An arginine on a helix of phosphoribosyl-ATP pyrophosphatase from Hydrogenovibrio crunogenus marks one side of the site studied here. Beside it lies a short loop, and beyond that a helical surface of aliphatic, aromatic and acidic side chains. The binder is an antibody Fv. All structures and binding effects described below are predicted by computation, and none is measured at the bench.

Target sequence: MSNDILLQLDKILDARKTESPETSYVASLYEKGLDKILKKVGEEATETVMAAKDAEYTQNNDNLVYEVADLWFHTLILLSHQGLSSTDITNELQKRFGLSGHEEKANRSKNDA

Starting design: VH: QVQLVQSGAEVKKPGSSVKVSCKASGGSIRDFAISWVRQAPGQGLEWMGWIILLLDTTNYAQKFQGRVIITADESSNTAYMELNSLKSEDTAVYYCAKVYTENPDSVLRGPHNPLDIWGQGTMVTVSS VL: DIVLTQTPLSLPVSLGDQASISCRSSQSIPPRSKIGLIHWYLQKPGQSPKLLIYKISNRFSGVPDRFSGSGSGTDFTLKISRVEAEDLGVYFCSQDGYGGPTTFGAGTKLELK

The predicted pose of the binder on its target:
């Protein structure tokens, strides 16, 4: 639970908002702004498509996983730039399947009958 | 310019442990991965593991799993490699090396890059 | 684990010669791969290895242009167009394993005839 890599990345990406663009790639993207971040997302999506097609011939999905991870990384930067995190995405997915009540049940305070 | 300076040579008996230090300067150890590689006399290079302090993550080669512990201390800017239950075949020069960062924050995307800055090496001799 | 096989193990040369060192990977590296790529190091006597070529063909900073790397699939080559005295030593190829260990070739000793 506390070892969730997405939650760790969310915290680091948020912290990068106060770092120097000269020493942080993520900070440089925040400085350049939304259009640059969106361009990176599009580029990584294209790399993902190509890696998936390459895997048909190589019979190996390692590069596909690498590119999807890199795509996720840049979408996390996009979310962070907009004041969101990976938690907003998992909450949305849970909402679509009616699963958000599980966390509410788990987090309920004791109620006197 | 990042530089890595390692602790001095050690002579050890079989069954003991060794802890080699690797002090970084010219950059924070938090900003990159440190890999450990050894070289037995007259032989090739053998990867032992890496640490990414920023992500509190280590990875060890299966051969050393259970015998190696790689740590880092941000306050002293130093990484450490401890190898336990030493055998004569552990006689080698032990290197720490920085994983190459093509861009700032490359460590957040993983440590799968070549080794661009190497320490000077630490000879560990295990004599029976 | 990916095995890298270097040939030759010893390469006697005269200064000014062209030298060619081969590295064969036990696993094919597909086009546009971002992982498992071949890198080359030089270790001079009594020194630590130094990075020469990374990701098949990119010269590392400060490496003279007489060094070049090439290859695809399973076959990779380091070439030195005109050997100089400071080029003598042992050359290692390596790959930076994704999901597995980094591995190295056994080395090729470049030495004077």
């Amino acid at each position: 639970m506390s070892n969730d890599i997405l939650l760790q990345l969310d915290k680091i990406l948020d912290a990068r908002k106060t770092e120097s663009p000269e020493t942080s790639y993520v900070a440089s993207l925040y400085e350049k702004g939304l259009d640059k971040i969106l361009k990176k997302v599009g580029e990584e999506a294209t790399e993902t498509v190509m890696a998936a097609k390459d895997a048909e011939y190589t019979q190996n999905n390692d590069n596909l996983v690498y590119e999807v991870a890199d795509l996720w990384f840049h979408t996390l930067i996009l979310l962070s730039h907009q004041g969101l995190s990976s938690t907003d995405i998992t909450n949305e997915l849970q909402k679509r399947f009616g699963l958000s009540g599980h966390e509410e049940k788990a987090n309920r305070s004791k109620n006197d009958a | 310019q990042v530089q890595l300076v390692q602790s001095g040579a050690e002579v050890k008996k079989p069954g003991s442990s060794v802890k080699v230090s690797c002090k970084a300067s010219g950059g924070s150890i938090r900003d990159f991965a440190i890999s450990w590689v050894r070289q037995a006399p007259g032989q090739g290079l053998e990867w032992m593991g890496w640490i990414i302090l920023l992500l509190d993550t280590t990875n060890y080669a299966q051969k050393f799993q259970g015998r190696v512990i790689i740590t880092a201390d941000e306050s002293s800017n130093t990484a450490y490699m401890e190898l336990n239950s030493l055998k004569s075949e552990d006689t080698a020069v032990y290197y720490c090396a920085k994983v190459y960062t093509e861009n700032p924050d490359s460590v957040l995307r993983g440590p799968h890059n070549p080794l661009d800055i190497w320490g000077q090496g630490t000879m560990v001799t295990v004599s029976s | 684990d990916i095995v890298l096989t270097q040939t030759p193990l010893s390469l006697p040369v005269s200064l000014g010669d062209q030298a060619s060192i081969s590295c064969r990977s036990s696993q094919s590296i597909p086009p546009r791969s971002k992982i498992g790529l071949i890198h080359w190091y030089l270790q001079k006597p009594g020194q630590s290895p130094k990075l020469l070529i990374y990701k098949i063909s990119n010269r590392f900073s400060g490496v003279p242009d007489r060094f070049s790397g090439s290859g695809s699939g399973t076959d990779f080559t380091l070439k030195i167009s005109r050997v100089e005295a400071e080029d003598l030593g042992v050359y290692f190829c390596s790959q930076d394993g994704y999901g597995g260990p980094t591995t190295f070739g056994a080395g090729t000793k470049l030495e004077l005839k």

Numbering is sequential along each chain, not by an antibody scheme. Binder residues carry VH or VL, and all others belong to the target.

At the start, that arginine, R16, pairs with VH D105 in CDR-H3. The same binder loop reaches target I12, D70 and F73, while CDR-L1 covers the acidic surface around target Y66. Each candidate is made from, and compared with, the best design so far, called the baseline.

## Candidate 1: VH 105

The substitution D to N at position 105 of VH ranks far worse. The aspartate forms a salt bridge with target R16 and hydrogen bonds with S24 and the backbone of Y25 and V26. With asparagine, the complex cannot be placed reliably. Since the two side chains are nearly the same size, the likely cause is the loss of charge and of an oxygen that accepts hydrogen bonds.

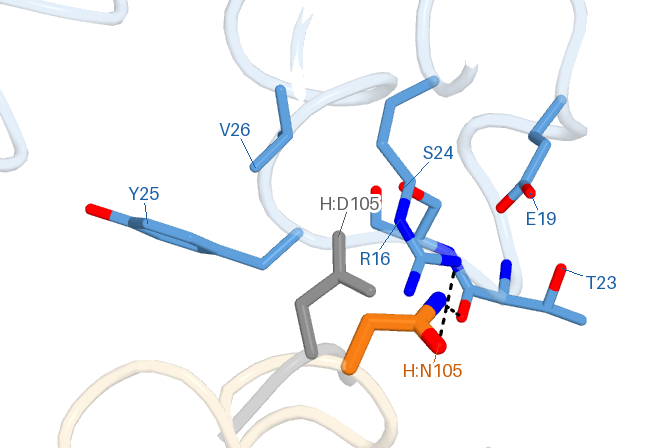
VH D to N at position 105 near target R16 and S24 to V26, with the old side chain gray, the new one orange and target residues blue. Dashes in these pictures mark polar contacts in a single prediction; some don't hold up in repeat predictions, and the text doesn't count them.

## Candidate 2: VL 31 and 98

VL takes P to H at position 31 and Y to I at position 98, and the ranking is essentially unchanged. VL H31 loses the proline's faint contact with target D54. In CDR-L3, VL I98 gives up packing against Y66 and only grazes N60 and D62. New contacts elsewhere, including a salt bridge from VH R109 to target E44, may compensate. Neither substitution is kept.

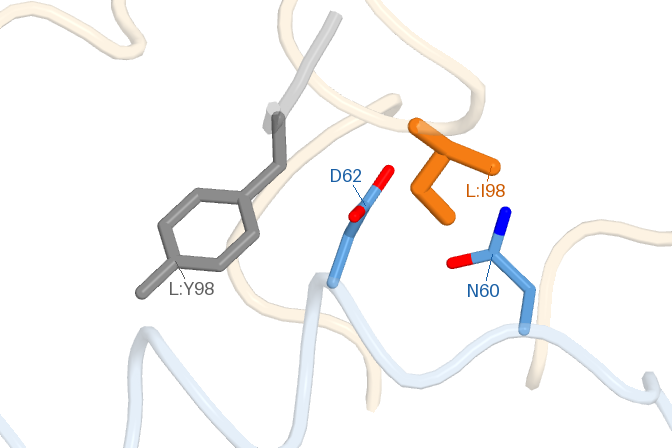
VL Y to I at position 98 near target N60 and D62, with the old binder laid onto the new pose.

## Candidate 3: VH 109, VL 30 and 32

With R to Q at position 109 of VH, plus P to V at position 30 and R to S at position 32 of VL, the modelled interface deteriorates sharply. In the baseline, VH R109 pairs with target D70, VL R32 pairs with D54, and VL P30 rests on T58. The candidate has no dependable pose. Removing positive charges opposite an acidic surface is a plausible cause, though no substitution is isolated.

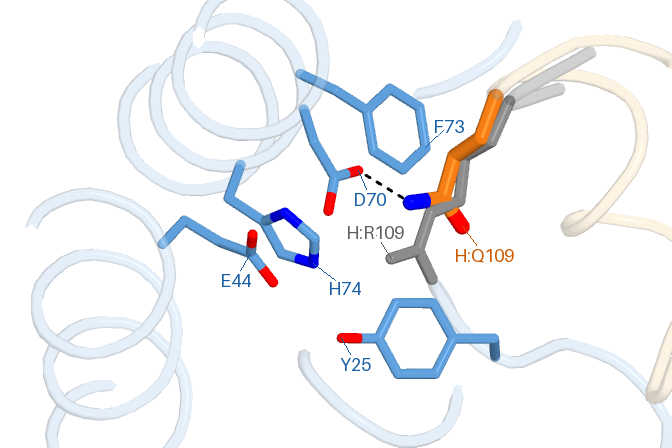
VH R to Q at position 109 near target E44, D70 and F73.

## Candidate 4: VH 108 and 109, VL 98

Here VH takes L to Q at position 108 and R to Y at position 109, and VL takes Y to D at position 98. The combination is computed to be highly unfavorable, and no clear binding geometry emerges. It replaces the leucine lying against target I12 and F73, the arginine paired with D70, and the ring against Y66. Lost hydrophobic packing and poorer charge matching could both contribute.

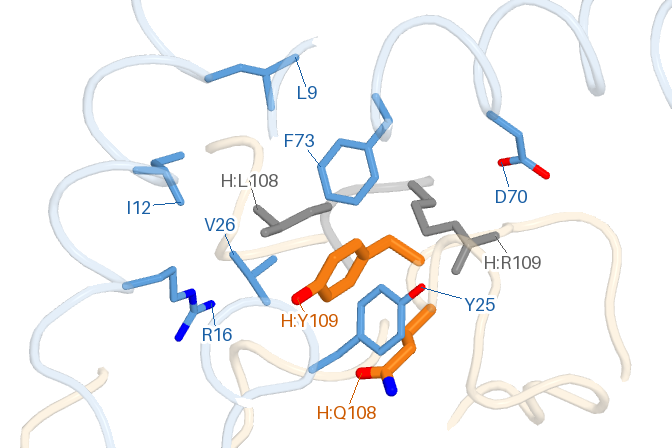
VH L to Q at position 108 and R to Y at position 109 near target I12, D70 and F73.

## Candidate 5: VH 54 and 108

After L to I at position 54 and L to G at position 108 of VH, the modelled interaction gets weaker. VH I54, in CDR-H2, still meets target I12. VH G108 has no side chain to fill the space by I12 and F73, and neighbouring VH R109 also leaves F73. The glycine is therefore the likelier cause.

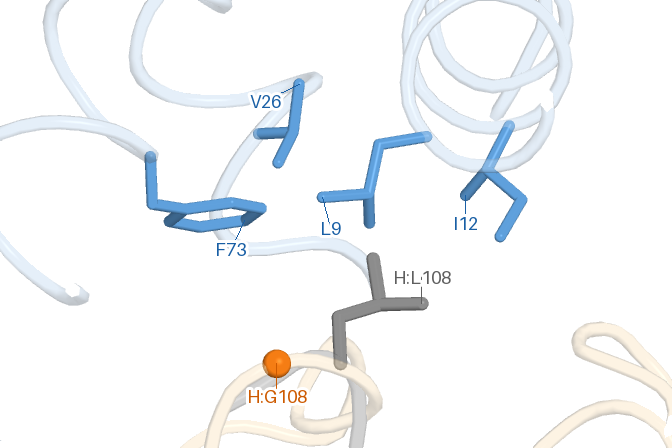
VH L to G at position 108 near target L9, I12 and F73.

## Candidate 6: VH 104 and 106

The substitutions P to I at position 104 and S to E at position 106 of VH make the modelled interaction much stronger. The proline sits against target T23 and S24. VH I104 reaches R16, E19 and S24, and its backbone hydrogen-bonds to that of T23. Nearby, VH N103 gains contact with Y25.

Replacing proline frees a backbone NH, and isoleucine can lie along the carbon stems of charged side chains, so both features may help. VH E106 makes no lasting contact, although an indirect contribution is possible. Both substitutions enter the baseline.

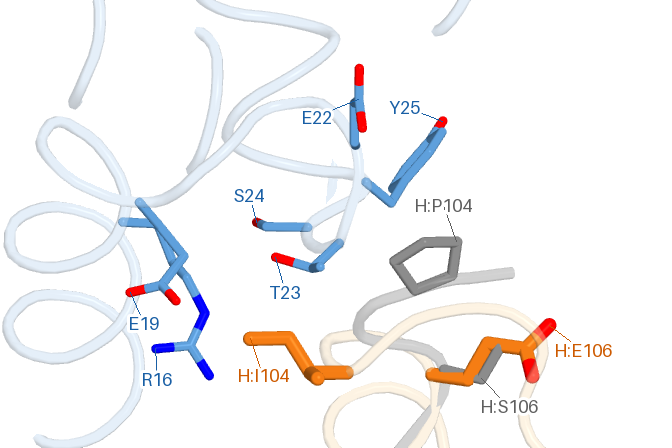
VH P to I at position 104 and S to E at position 106 near target R16, E19, T23 and S24.

## Candidate 7: VH 104

Changing I to E at position 104 of VH ranks worse. Glutamate keeps the backbone hydrogen bond with target T23 and leans on that residue, but loses R16, E19 and S24. This suggests that side-chain packing matters beyond the backbone bond. A negative charge near E19 may also be unwelcome. Isoleucine stays.

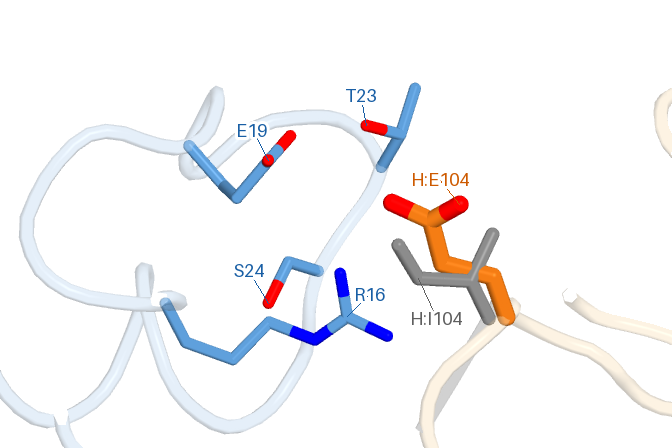
VH I to E at position 104 near target R16, E19, T23 and S24.

## Candidate 8: VH 109

The substitution R to K at position 109 of VH is computed to be about neutral. Lysine preserves both the salt bridge with target D70 and the packing against F73, although VH H112 loses contact with Y66. Either long, positive side chain appears to serve. The baseline retains arginine.

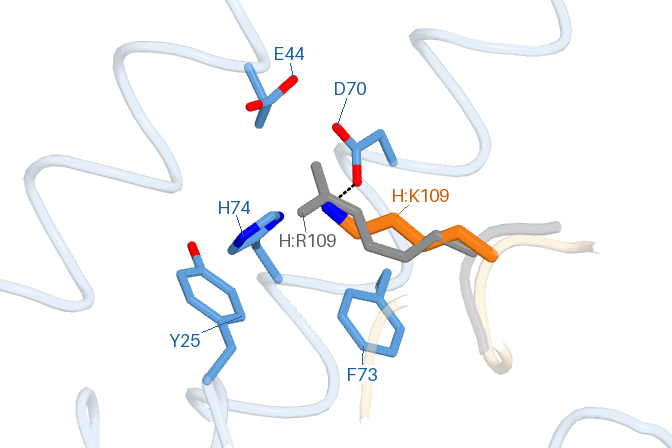
VH R to K at position 109 near target E44, D70 and F73.

## Candidate 9: VH 105, VL 30 and 33

This candidate combines D to Y at position 105 of VH with P to F at position 30 and S to V at position 33 of VL. It ranks far worse, and its placement on the target is uncertain. Tyrosine puts a bulky, neutral ring where the aspartate pairs with R16. Valine cannot reproduce the hydrogen bond from VL S33 to N63, and phenylalanine enlarges the residue facing T58. Given candidate 1, losing the aspartate could be explanation enough.

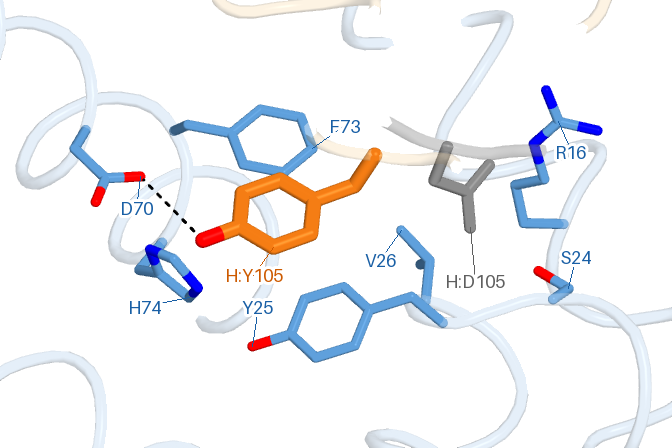
VH D to Y at position 105 near target R16, S24, Y25 and V26.

## Candidate 10: VL 96

With D to N at position 96 of VL, the modelled interface improves. Neither side chain at this CDR-L3 position holds a contact with the target. Elsewhere, VL Q27 gains a hydrogen bond to N60 and VL P30 settles against D54, while VH L108 loses L9. The effect seems indirect: removing a negative charge may suit the acidic target surface or adjust the VL loops. The asparagine is carried forward.

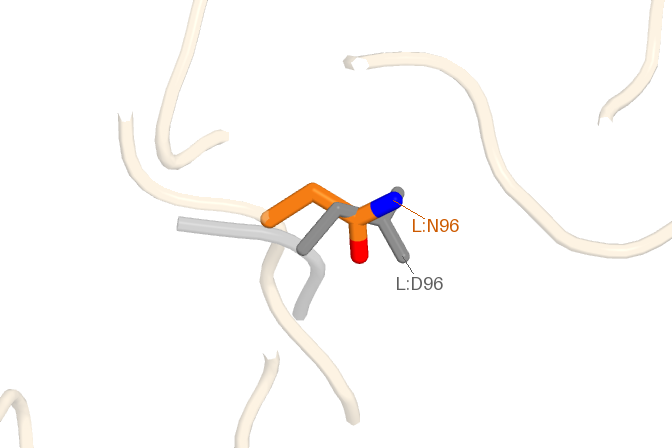
VL D to N at position 96, with no target residue close enough to be drawn.

## Candidate 11: VH 56, VL 99

Pairing D to R at position 56 of VH with G to Q at position 99 of VL leaves the modelled interaction about as strong as before. Neither position engages the target consistently, before or after, and neither substitution is kept. Making the binder more positive does not appear to help by itself.

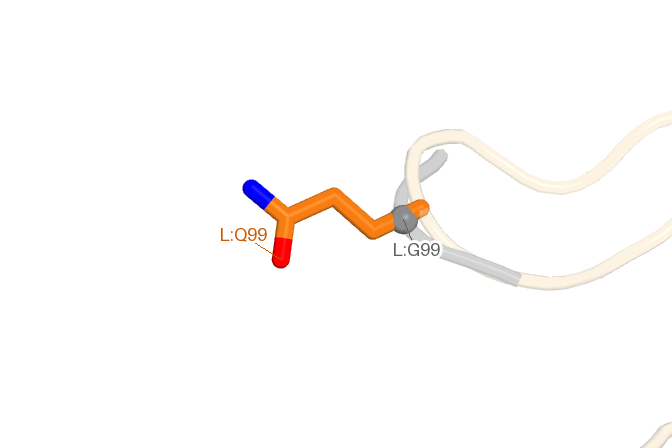
VL G to Q at position 99, with no target residue close enough to be drawn.

## Candidate 12: VH 105

On its own, D to T at position 105 of VH is computed to be strongly unfavorable. No trustworthy pose remains. Threonine can form hydrogen bonds, but its neutral, branched side chain probably cannot join target R16, S24 and the backbone of Y25 and V26 as a carboxylate does. As with asparagine, polarity alone seems insufficient.

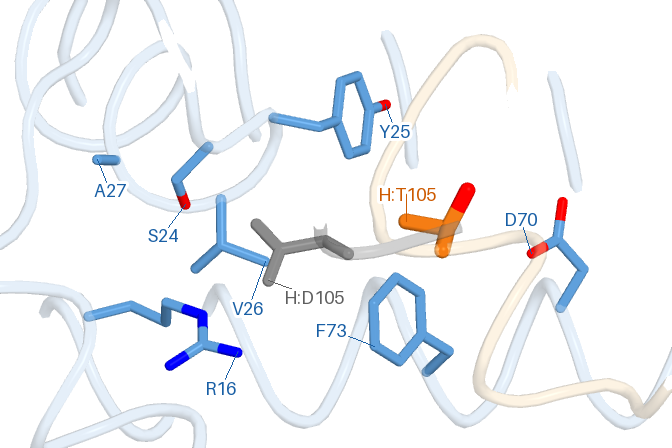
VH D to T at position 105 near target R16 and S24 to A27, with the variant laid onto the earlier design's pose.

## Candidate 13: VH 109, VL 35 and 98

VH takes R to F at position 109, VL takes I to F at position 35 and Y to S at position 98, and the modelled interface deteriorates. VH F109 lies against target Y25, D70, F73 and H74, but forfeits the arginine's salt bridges, here with E44 and D70. VL F35 keeps the isoleucine's partners, D62, N63 and Y66. VL S98 merely brushes Y66, whereas tyrosine covers D62, V65 and Y66. The added aromatic contact apparently fails to repay these losses.

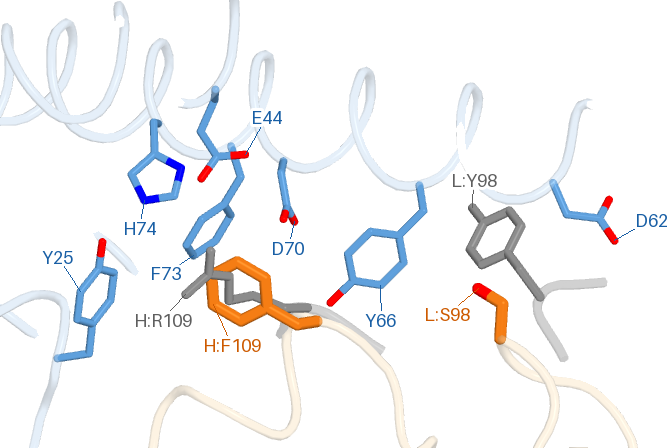
VH R to F at position 109 and VL Y to S at position 98 near target E44, Y66, D70 and F73.

## Candidate 14: VL 32 and 98

The VL substitutions R to L at position 32 and Y to R at position 98 rank worse. VL L32 loses the arginine's packing against target M50 and its salt bridge with D54. VL R98 gains a salt bridge with D62 but leaves Y66. Hydrogen bonds from VL Q27 to N60 and VL S33 to N63 also disappear, so a loosened CDR-L1 may outweigh the new charge pair.

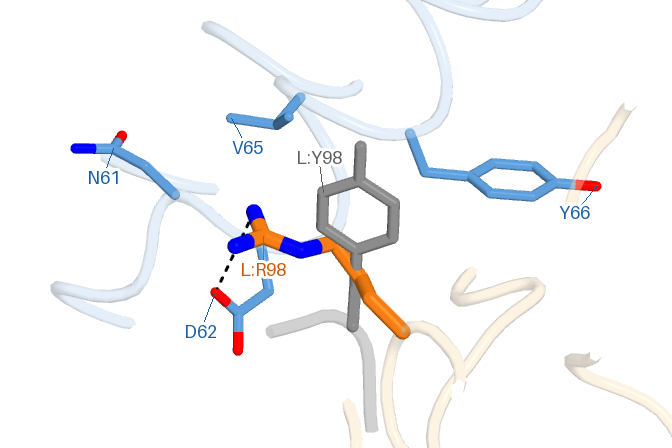
VL Y to R at position 98 near target D62, V65 and Y66.

## Candidate 15: VH 53 and 107, VL 101

With L to A at position 53 and V to P at position 107 of VH, plus P to V at position 101 of VL, the modelled interaction gets stronger. None of these positions holds a target contact before or after. VL R32 even loses its salt bridge with D54, and VL Y98 leaves Y66. The contacts do not explain the gain, though adding and removing prolines could alter loop shape. All three substitutions join the baseline.

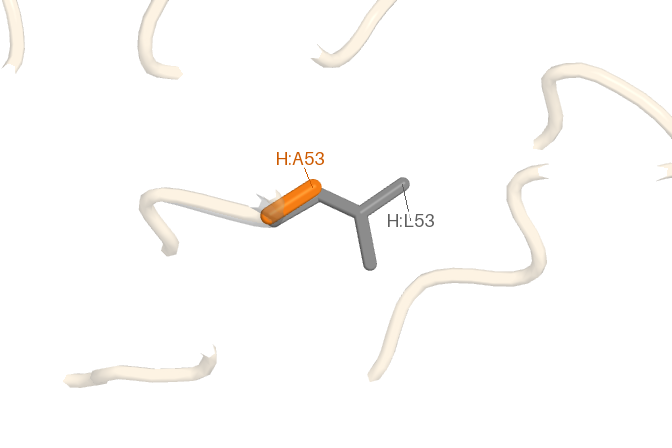
VH L to A at position 53, with no target residue close enough to be drawn.

## Candidate 16: VH 108, VL 35

Combining L to I at position 108 of VH with I to G at position 35 of VL ranks far worse. VH I108 retains target I12 and F73 and adds L9. VL G35, however, lets go of D62, N63 and Y66, and its CDR-L1 neighbours lose contacts with M50, T58 and N63. VL I35 may brace the whole loop, although this pairing cannot assign the loss to it alone.

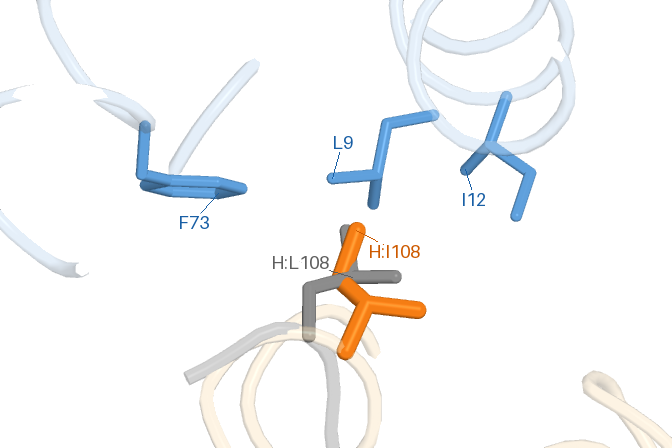
VH L to I at position 108 near target L9, I12 and F73.

## Candidate 17: VH 105 and 112, VL 98

VH takes D to I at position 105 and H to G at position 112, and VL takes Y to A at position 98. The modelled interaction gets much weaker, and the pose shifts. VH I105 only skims target T23 to Y25, without the aspartate's polar bonds. VH G112 loses Y66, VL A98 keeps D62 but not V65, and VH I104 leaves R16 and E19. VH E106 now pairs with R16, yet a nearby acid does not appear to replace the original network.

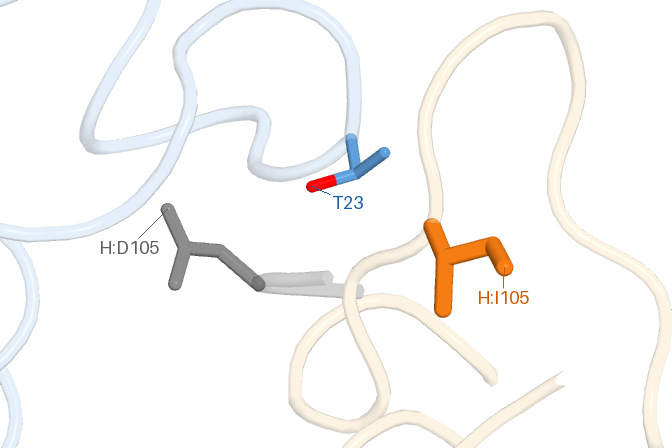
VH D to I at position 105 near target T23, with the old binder laid onto the new pose.

## What the predictions favor

The best design is candidate 15, which ranks far better than the start and has a confidently predicted interface. Its new residues are VH A53, I104, E106 and P107, and VL N96 and V101.

Final design: VH: QVQLVQSGAEVKKPGSSVKVSCKASGGSIRDFAISWVRQAPGQGLEWMGWIIALLDTTNYAQKFQGRVIITADESSNTAYMELNSLKSEDTAVYYCAKVYTENIDEPLRGPHNPLDIWGQGTMVTVSS VL: DIVLTQTPLSLPVSLGDQASISCRSSQSIPPRSKIGLIHWYLQKPGQSPKLLIYKISNRFSGVPDRFSGSGSGTDFTLKISRVEAEDLGVYFCSQNGYGGVTTFGAGTKLELK

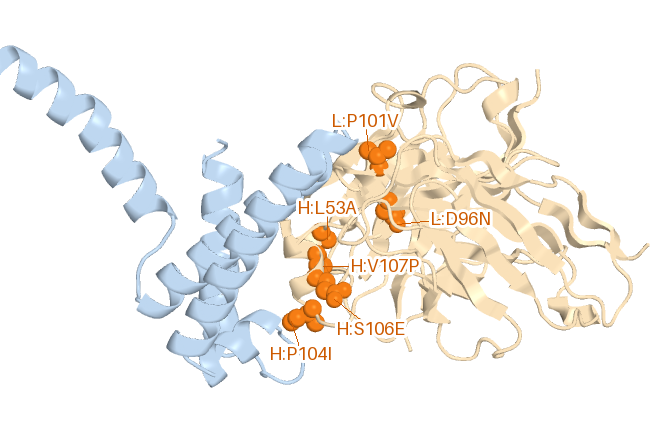
The whole final complex, with the target pale blue, the binder pale orange and side chains that differ from the start as orange spheres.

Above all, the predictions favor aspartate at VH 105, joining target R16 to the S24 to V26 segment. Every candidate replacing it ranks far worse. Next door, isoleucine suits VH 104 better than glutamate does. VH 109 accepts arginine or lysine to pair with D70 and lie against F73.

Evidence from combined substitutions is less direct, but it favors hydrophobic bulk at VH 108, facing I12 and F73, and at VL 35, facing D62, N63 and Y66. It also favors preserving the CDR-L1 hydrogen bonds to N60 and N63. VL 98 seems to tolerate isoleucine as well as tyrosine. Positions outside direct contact matter too, as the preference for asparagine over aspartate at VL 96 shows.

For strong predicted binding, avoid neutralizing VH 105, removing the positive charge at VH 109, or cutting VH 108 or VL 35 down to glycine.